User: The target is a DUF6894 domain-containing protein from Bradyrhizobium japonicum.

Target sequence: MPRYFFHVTHKRRELDREGYELPDEHAAWSEATVTAGQILQGLGEKLTPHREWRMEVVDESRNTLYVLRINAEKRT

Starting nanobody, numbered sequentially: QVQLVESGGGLVQAGGSLRLSCAASGFTEEIISMAWYRQAPGKEREWVAAIYQIGDEIRYADSVKGRFTISRDNAKNTVYLQMNSLKPEDTAVYYCNVRLLYSAYGSENYWGQGTQVTVSA

Reply: All structures and binding outcomes here are computed predictions, not measurements.

User: Binder S33 grazes target Y20 and E31, while binder Y52 hydrogen-bonds to E31 and rests against it and V34. Tell me whether S33D/Y52L leaves the nanobody binding the target better or worse than the starting design.

Reply: Far worse, by prediction, with no reliable binding pose. Aspartate may repel target E31 just as leucine removes a hydrogen bond to it.

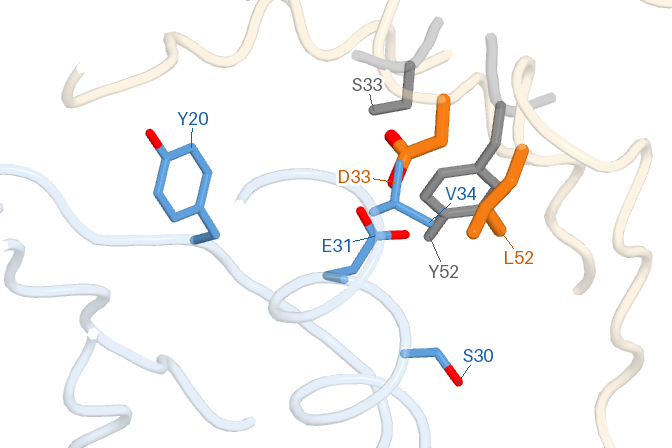
S33D/Y52L near target Y20, S30, E31 and V34, with old side chains gray, new ones orange and target residues blue. Dashes in these pictures mark polar contacts in a single prediction; some don't hold up in repeat predictions, and the text doesn't count them.

User: Binder I32 touches target T35 and Q38; binder R99 lies against target Y20 and salt-bridges E31. Is I32L/R99M an improvement or a regression?

Reply: A large predicted regression, without a dependable pose. Neutral methionine cannot keep the salt bridge, a plausible cause, though I32L may contribute.

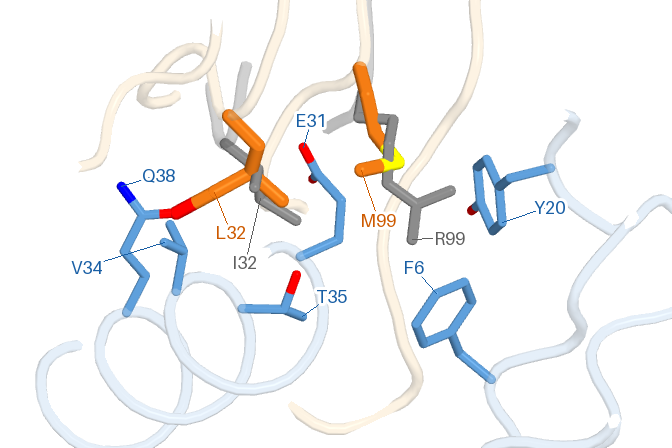
I32L/R99M near target Y20, E31, T35 and Q38.

User: Binder E30 and Q53 only brush target Q38. Does E30R/Q53S make the binder less sticky?

Reply: No, it is predicted to be about equally sticky. R30 lies along target Q38, Q41 and G42, and S53 hydrogen-bonds to Q38, but the added contacts bring no evident benefit.

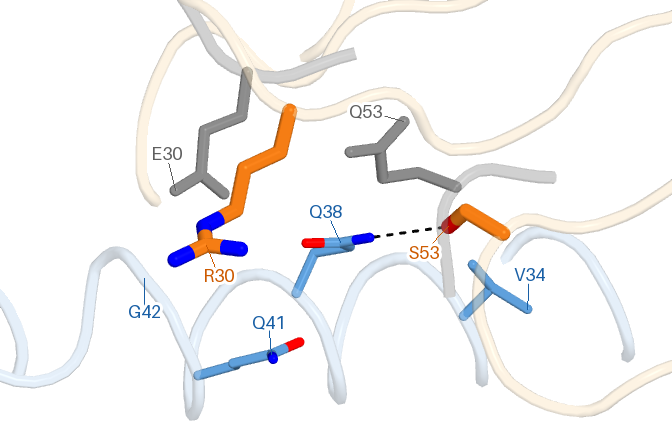
E30R/Q53S near target V34, Q38, Q41 and G42.

User: Binder I32 and Y52 meet the target helix, at T35 and Q38 and at E31 and V34 respectively. If built, would I32M/Y52I beat the starting design?

Reply: Probably not; it is predicted to fall short, and its pose is uncertain. Isoleucine lacks tyrosine's ring and hydroxyl, and flexible methionine may fit the helix less snugly.

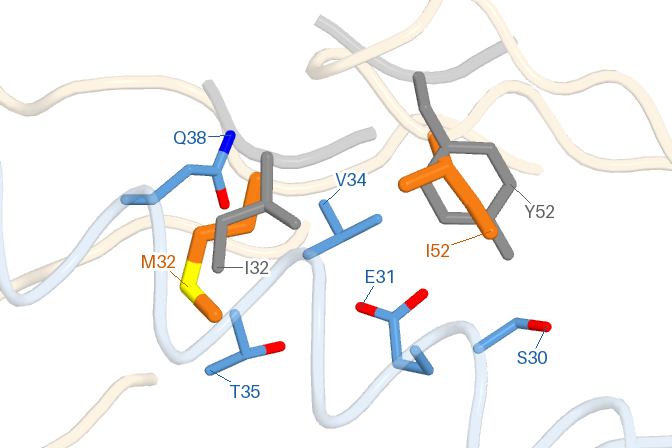
I32M/Y52I near target E31, V34, T35 and Q38.

User: In binder CDR3, N97 hydrogen-bonds to target Y20 and R99 pairs with target E31. Would switching to N97D/R99G improve our design?

Reply: No, a major predicted setback, with no convincing pose. Removing a positive charge and adding a negative one probably suits this acidic patch poorly.

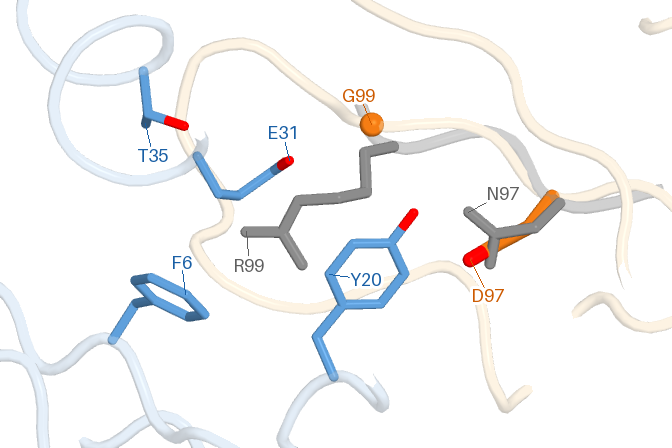
N97D/R99G overlaid on the earlier pose, near target F6, Y20, E31 and T35.

User: E30R alone replaces a glutamate that skims target Q38. Does this variant bind better or worse than the starting design?

Reply: Neither; predicted binding is about equal. R30 hydrogen-bonds to the backbone of target Q38, perhaps gaining little over bonding with water. The starting design stays.

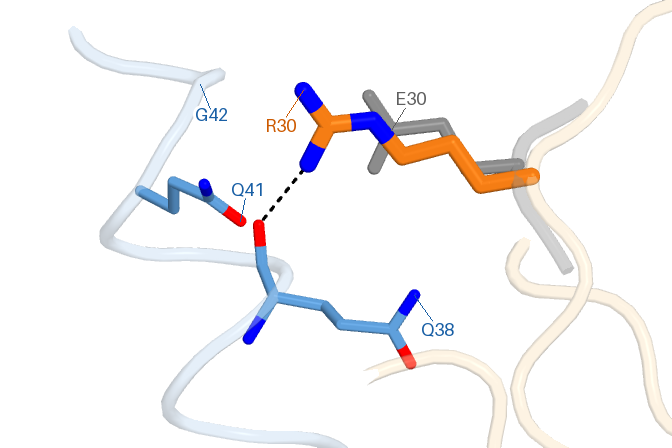
E30R near target Q38, Q41 and G42.

User: E30R/S107A also changes a CDR3 serine with no steady target contact. Is that an improvement or a regression?

Reply: A predicted improvement, and both mutations carry forward. R30 touches target G42, and binder Y105 gains a hydrogen bond to the backbone of target K11. Since E30R alone changes little, S107A appears to matter here. A107 makes no lasting contact, so it may act through loop shape.

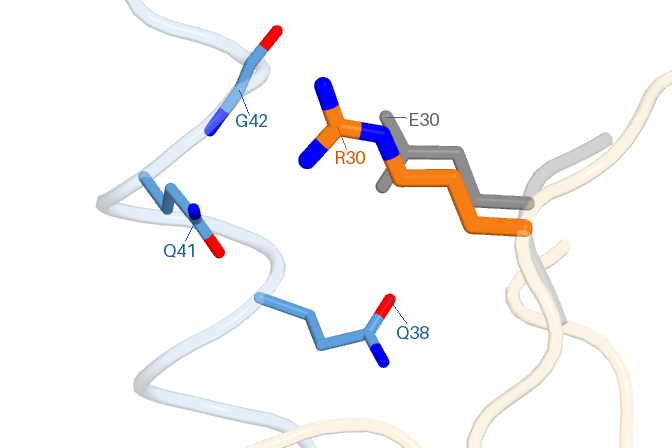
E30R near target Q38, Q41 and G42.

User: R99L replaces just the arginine touching target Y20 and E31. Does the binder become less sticky?

Reply: Yes, far less in the prediction, with no trustworthy pose. This single mutation isolates R99. Leucine offers hydrophobic packing, but the site probably needs arginine's reach and charge.

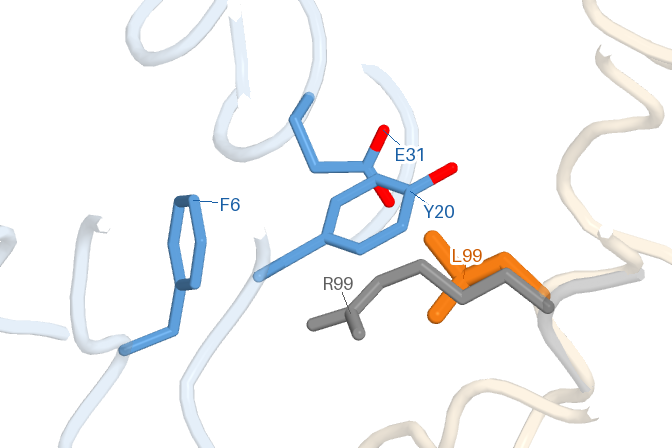
R99L overlaid on the earlier pose, near target F6, Y20 and E31.

User: Binder R59 salt-bridges target D24 and touches H26 and A27, while binder R99 pairs with target E31. Would R59I/R99Y beat the best design so far?

Reply: Probably not; it is predicted to fall far short, with no settled pose. Neither salt bridge can survive, and losing R99 could be explanation enough.

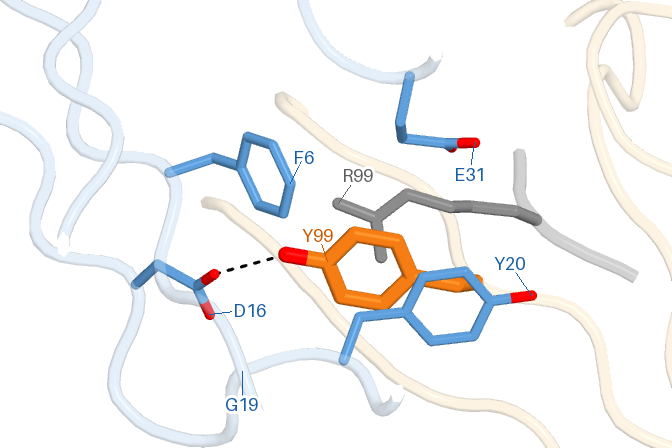
R99Y near target F6, D16, G19, Y20 and E31.

User: Binder R30 touches target G42, and binder Q53 grazes target Q38. Would moving to R30S/Q53T help?

Reply: No, the prediction is a lateral change. T53 hydrogen-bonds to target Q38, which S30 hardly reaches, so a gain may offset a loss.

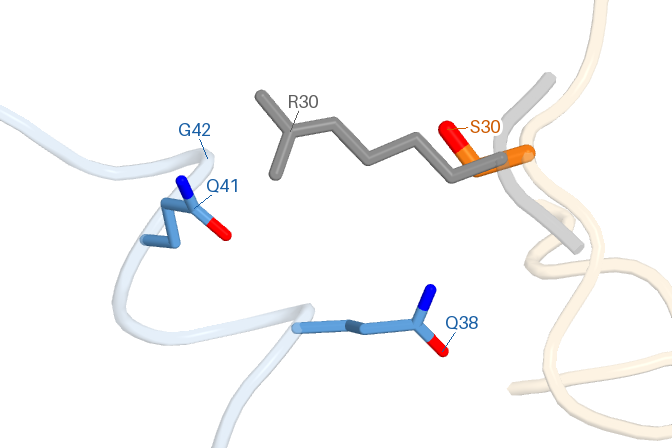
R30S near target Q38, Q41 and G42.

User: Binder D56 has no stable contact; binder A104 touches target K46 and makes a backbone hydrogen bond to W53. Tell me whether D56N/A104M binds more or less tightly than the best design so far.

Reply: More tightly, by prediction, and both mutations are kept. M104 retains those contacts and also reaches target H10 and L47, while N56 stays unengaged. The longer nonpolar side chain plausibly fills space alanine leaves empty, although neither mutation is tested alone.

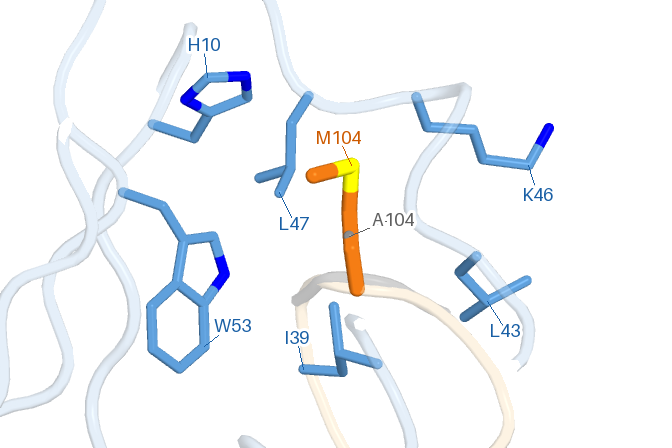
A104M near target H10, I39, L43, K46, L47 and W53.

User: Binder S33 lightly touches target Y20 and E31, and binder G106 has no steady partner. Is S33R/G106T an improvement or a regression?

Reply: A predicted regression. R33 salt-bridges target E31 and T106 meets target E14, but binder N97 loses target Y20 and binder I32 loses target T35. The added bulk may displace contacts worth more than the new ones.

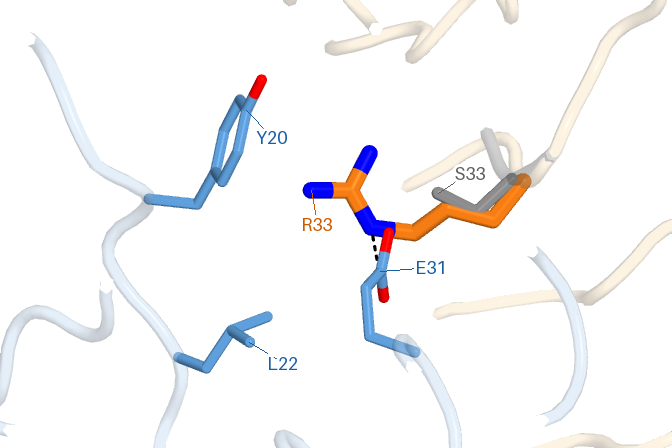
S33R near target Y20, L22 and E31.

User: Binder L101 sits against target Q38 and I39. Binder Y105 covers target V8, H10, R12 and E14 and bonds to K11's backbone. Is L101H/Y105D less sticky?

Reply: Yes, predicted binding is much weaker, and no reliable pose emerges. Both mutations sacrifice nonpolar surface, and aspartate may also repel target E14.

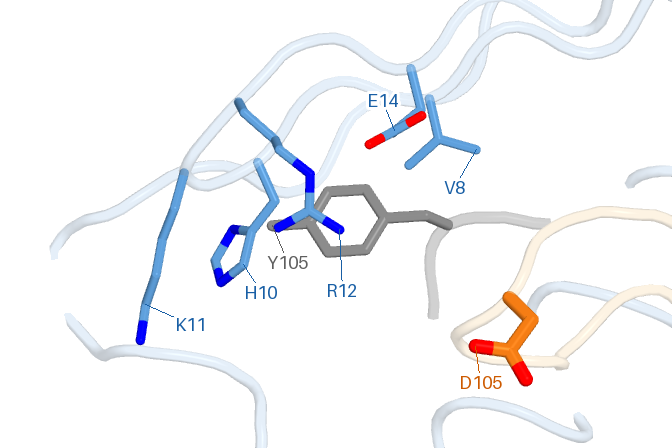
Y105D overlaid on the earlier pose, near target V8, H10, K11, R12 and E14.

User: Binder R30 now leans on target Q38, and binder R99 still engages target Y20 and E31. If built, would R30Y/R99G beat the best design so far?

Reply: Probably not; it falls far short in the prediction and cannot be placed confidently. That fits every other replacement of R99, leaving the effect of R30Y unknown.

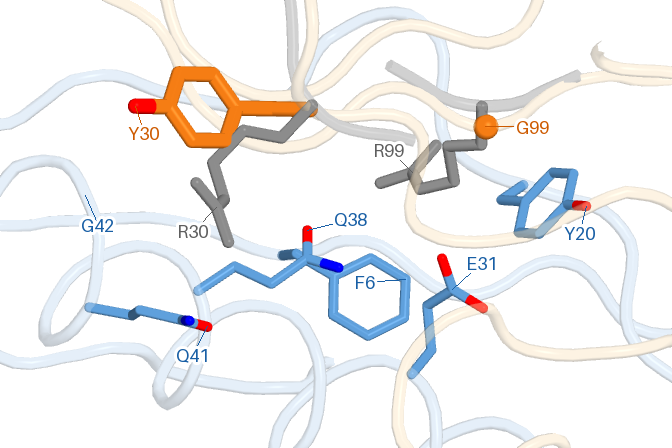
R30Y/R99G overlaid on the earlier pose, near target Y20, E31, Q38 and G42.

User: Binder S33 brushes target Y20 and E31, and binder L101 contacts target Q38 and I39. Would adopting S33N/L101S improve things?

Reply: No, a large predicted setback. N33 hydrogen-bonds to target Y20 and E31, but S101 scarcely reaches the helix, and binder M104 loses target L47. The new polar bonds apparently cannot replace the lost packing, though either mutation could be responsible.

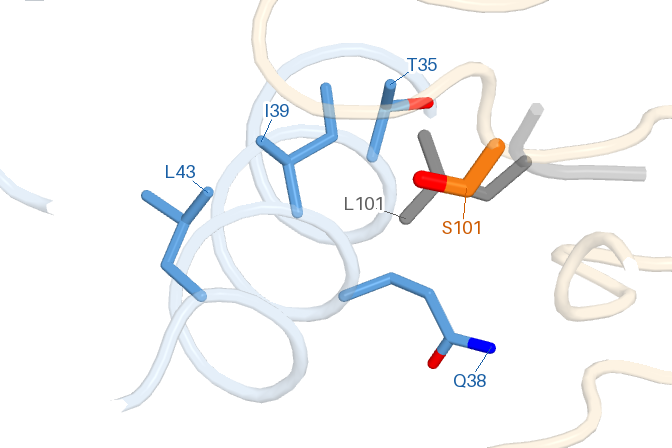
L101S near target T35, Q38, I39 and L43.

User: Binder I31 hydrogen-bonds through its backbone to target Q38. Does the I31R variant hold the target better or worse than the best design so far?

Reply: Far worse, by prediction, with the pose unresolved. A backbone contact doesn't explain that; isoleucine may help hold CDR1 in shape.

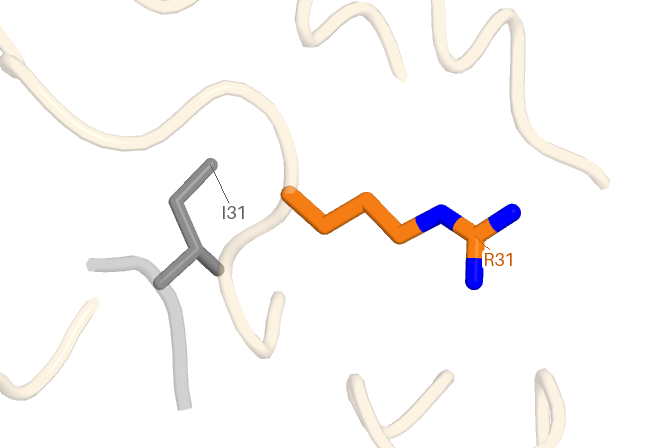
I31R overlaid on the earlier pose, with no target residue close enough to draw.

User: Binder R59 now hydrogen-bonds to target S30. Is R59G an improvement or a regression?

Reply: Neither; it is predicted to perform on par. G59 makes no steady contact, suggesting that this bond is dispensable. The best design so far keeps R59.

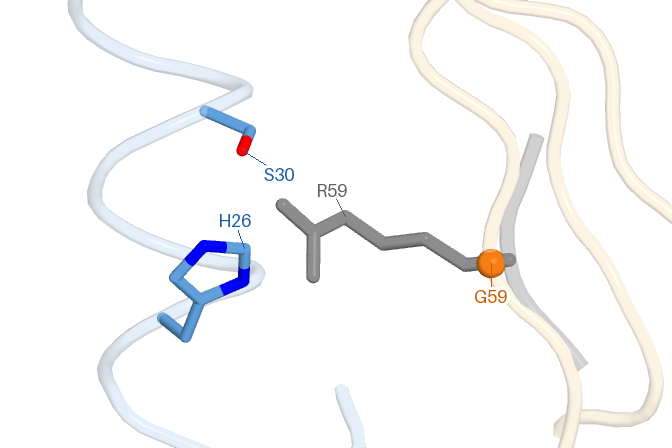
R59G near target H26 and S30.

User: Binder Q53 still only skims target Q38. With Q53S alone, does the binder become less sticky?

Reply: No, it is predicted to become far stickier, and the mutation is kept. S53 and binder R30 both gain hydrogen bonds to target Q38, although binder Y52 and N109 lose theirs to target E31 and G19. Smaller serine may let the loops settle around Q38. Yet serine and threonine make that bond in earlier variants without a net gain, so the benefit seems to depend on the accompanying mutations.

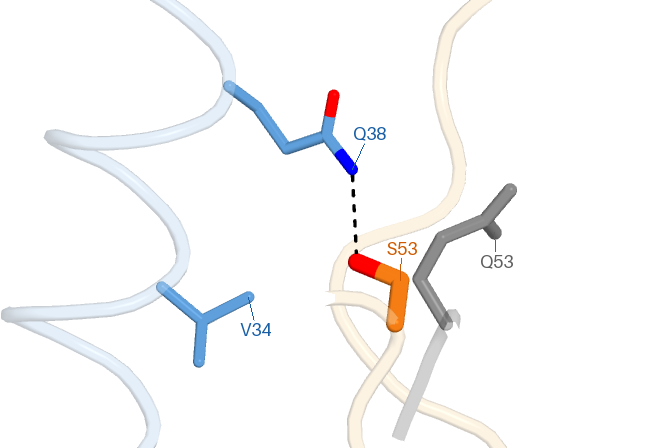
Q53S near target V34 and Q38.

User: Binder M104 now nestles among target I39, L43, K46 and L47, and binder N109 touches target Y20. Would swapping to M104D/N109V improve our design?

Reply: No, a severe predicted setback. V109 still touches Y20, but D104 keeps only target L43 and the backbone bond to W53. A short, charged side chain probably suits this largely hydrophobic patch poorly, though N109V may share the blame.

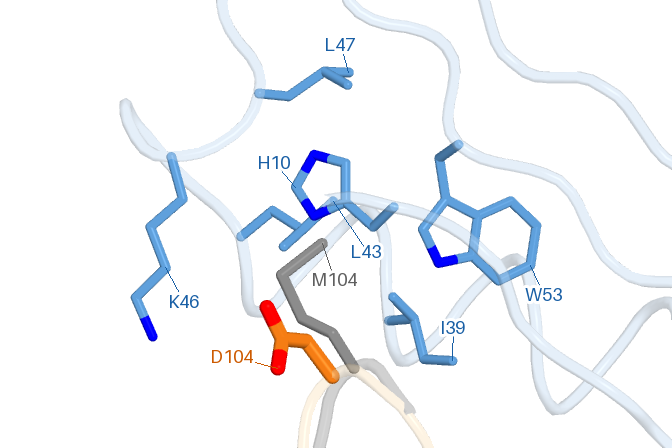
M104D near target I39, L43, K46, L47 and W53.

User: Which design is best overall, and what does this target want?

Reply: The E30R/Q53S/D56N/A104M/S107A variant has a confidently modelled interface and is predicted to bind far better than the start.

Final sequence: QVQLVESGGGLVQAGGSLRLSCAASGFTERIISMAWYRQAPGKEREWVAAIYSIGNEIRYADSVKGRFTISRDNAKNTVYLQMNSLKPEDTAVYYCNVRLLYSMYGAENYWGQGTQVTVSA

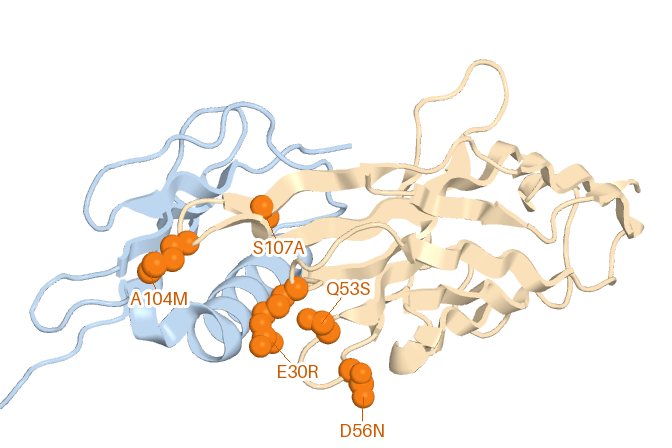
The final complex, with the target pale blue, the binder pale orange and mutated side chains as orange spheres.

The predictions favor arginine at binder position 99, pairing with target E31 while it and binder N97 rest against target Y20. They also favor large nonpolar or aromatic side chains in CDR3: L101 and M104 against target I39 and L43, and Y105 across target V8, H10, R12 and E14. Around target Q38, they favor small, polar S53 alongside R30, in a binder that also carries N56, M104 and A107. Binder I31, I32, Y52 and a small S33 are best retained along the helix. Framework residues Y37, E44, R45 and W47 meet the target's M1, E21 and P23 patch but remain untested, whereas binder R59 appears dispensable.

The predictions disfavor replacing R99 or putting arginine at binder position 31. On the less direct evidence of paired mutations, they also disfavor enlarging position 33, making 101 polar, and placing aspartate at 33, 97, 104 or 105.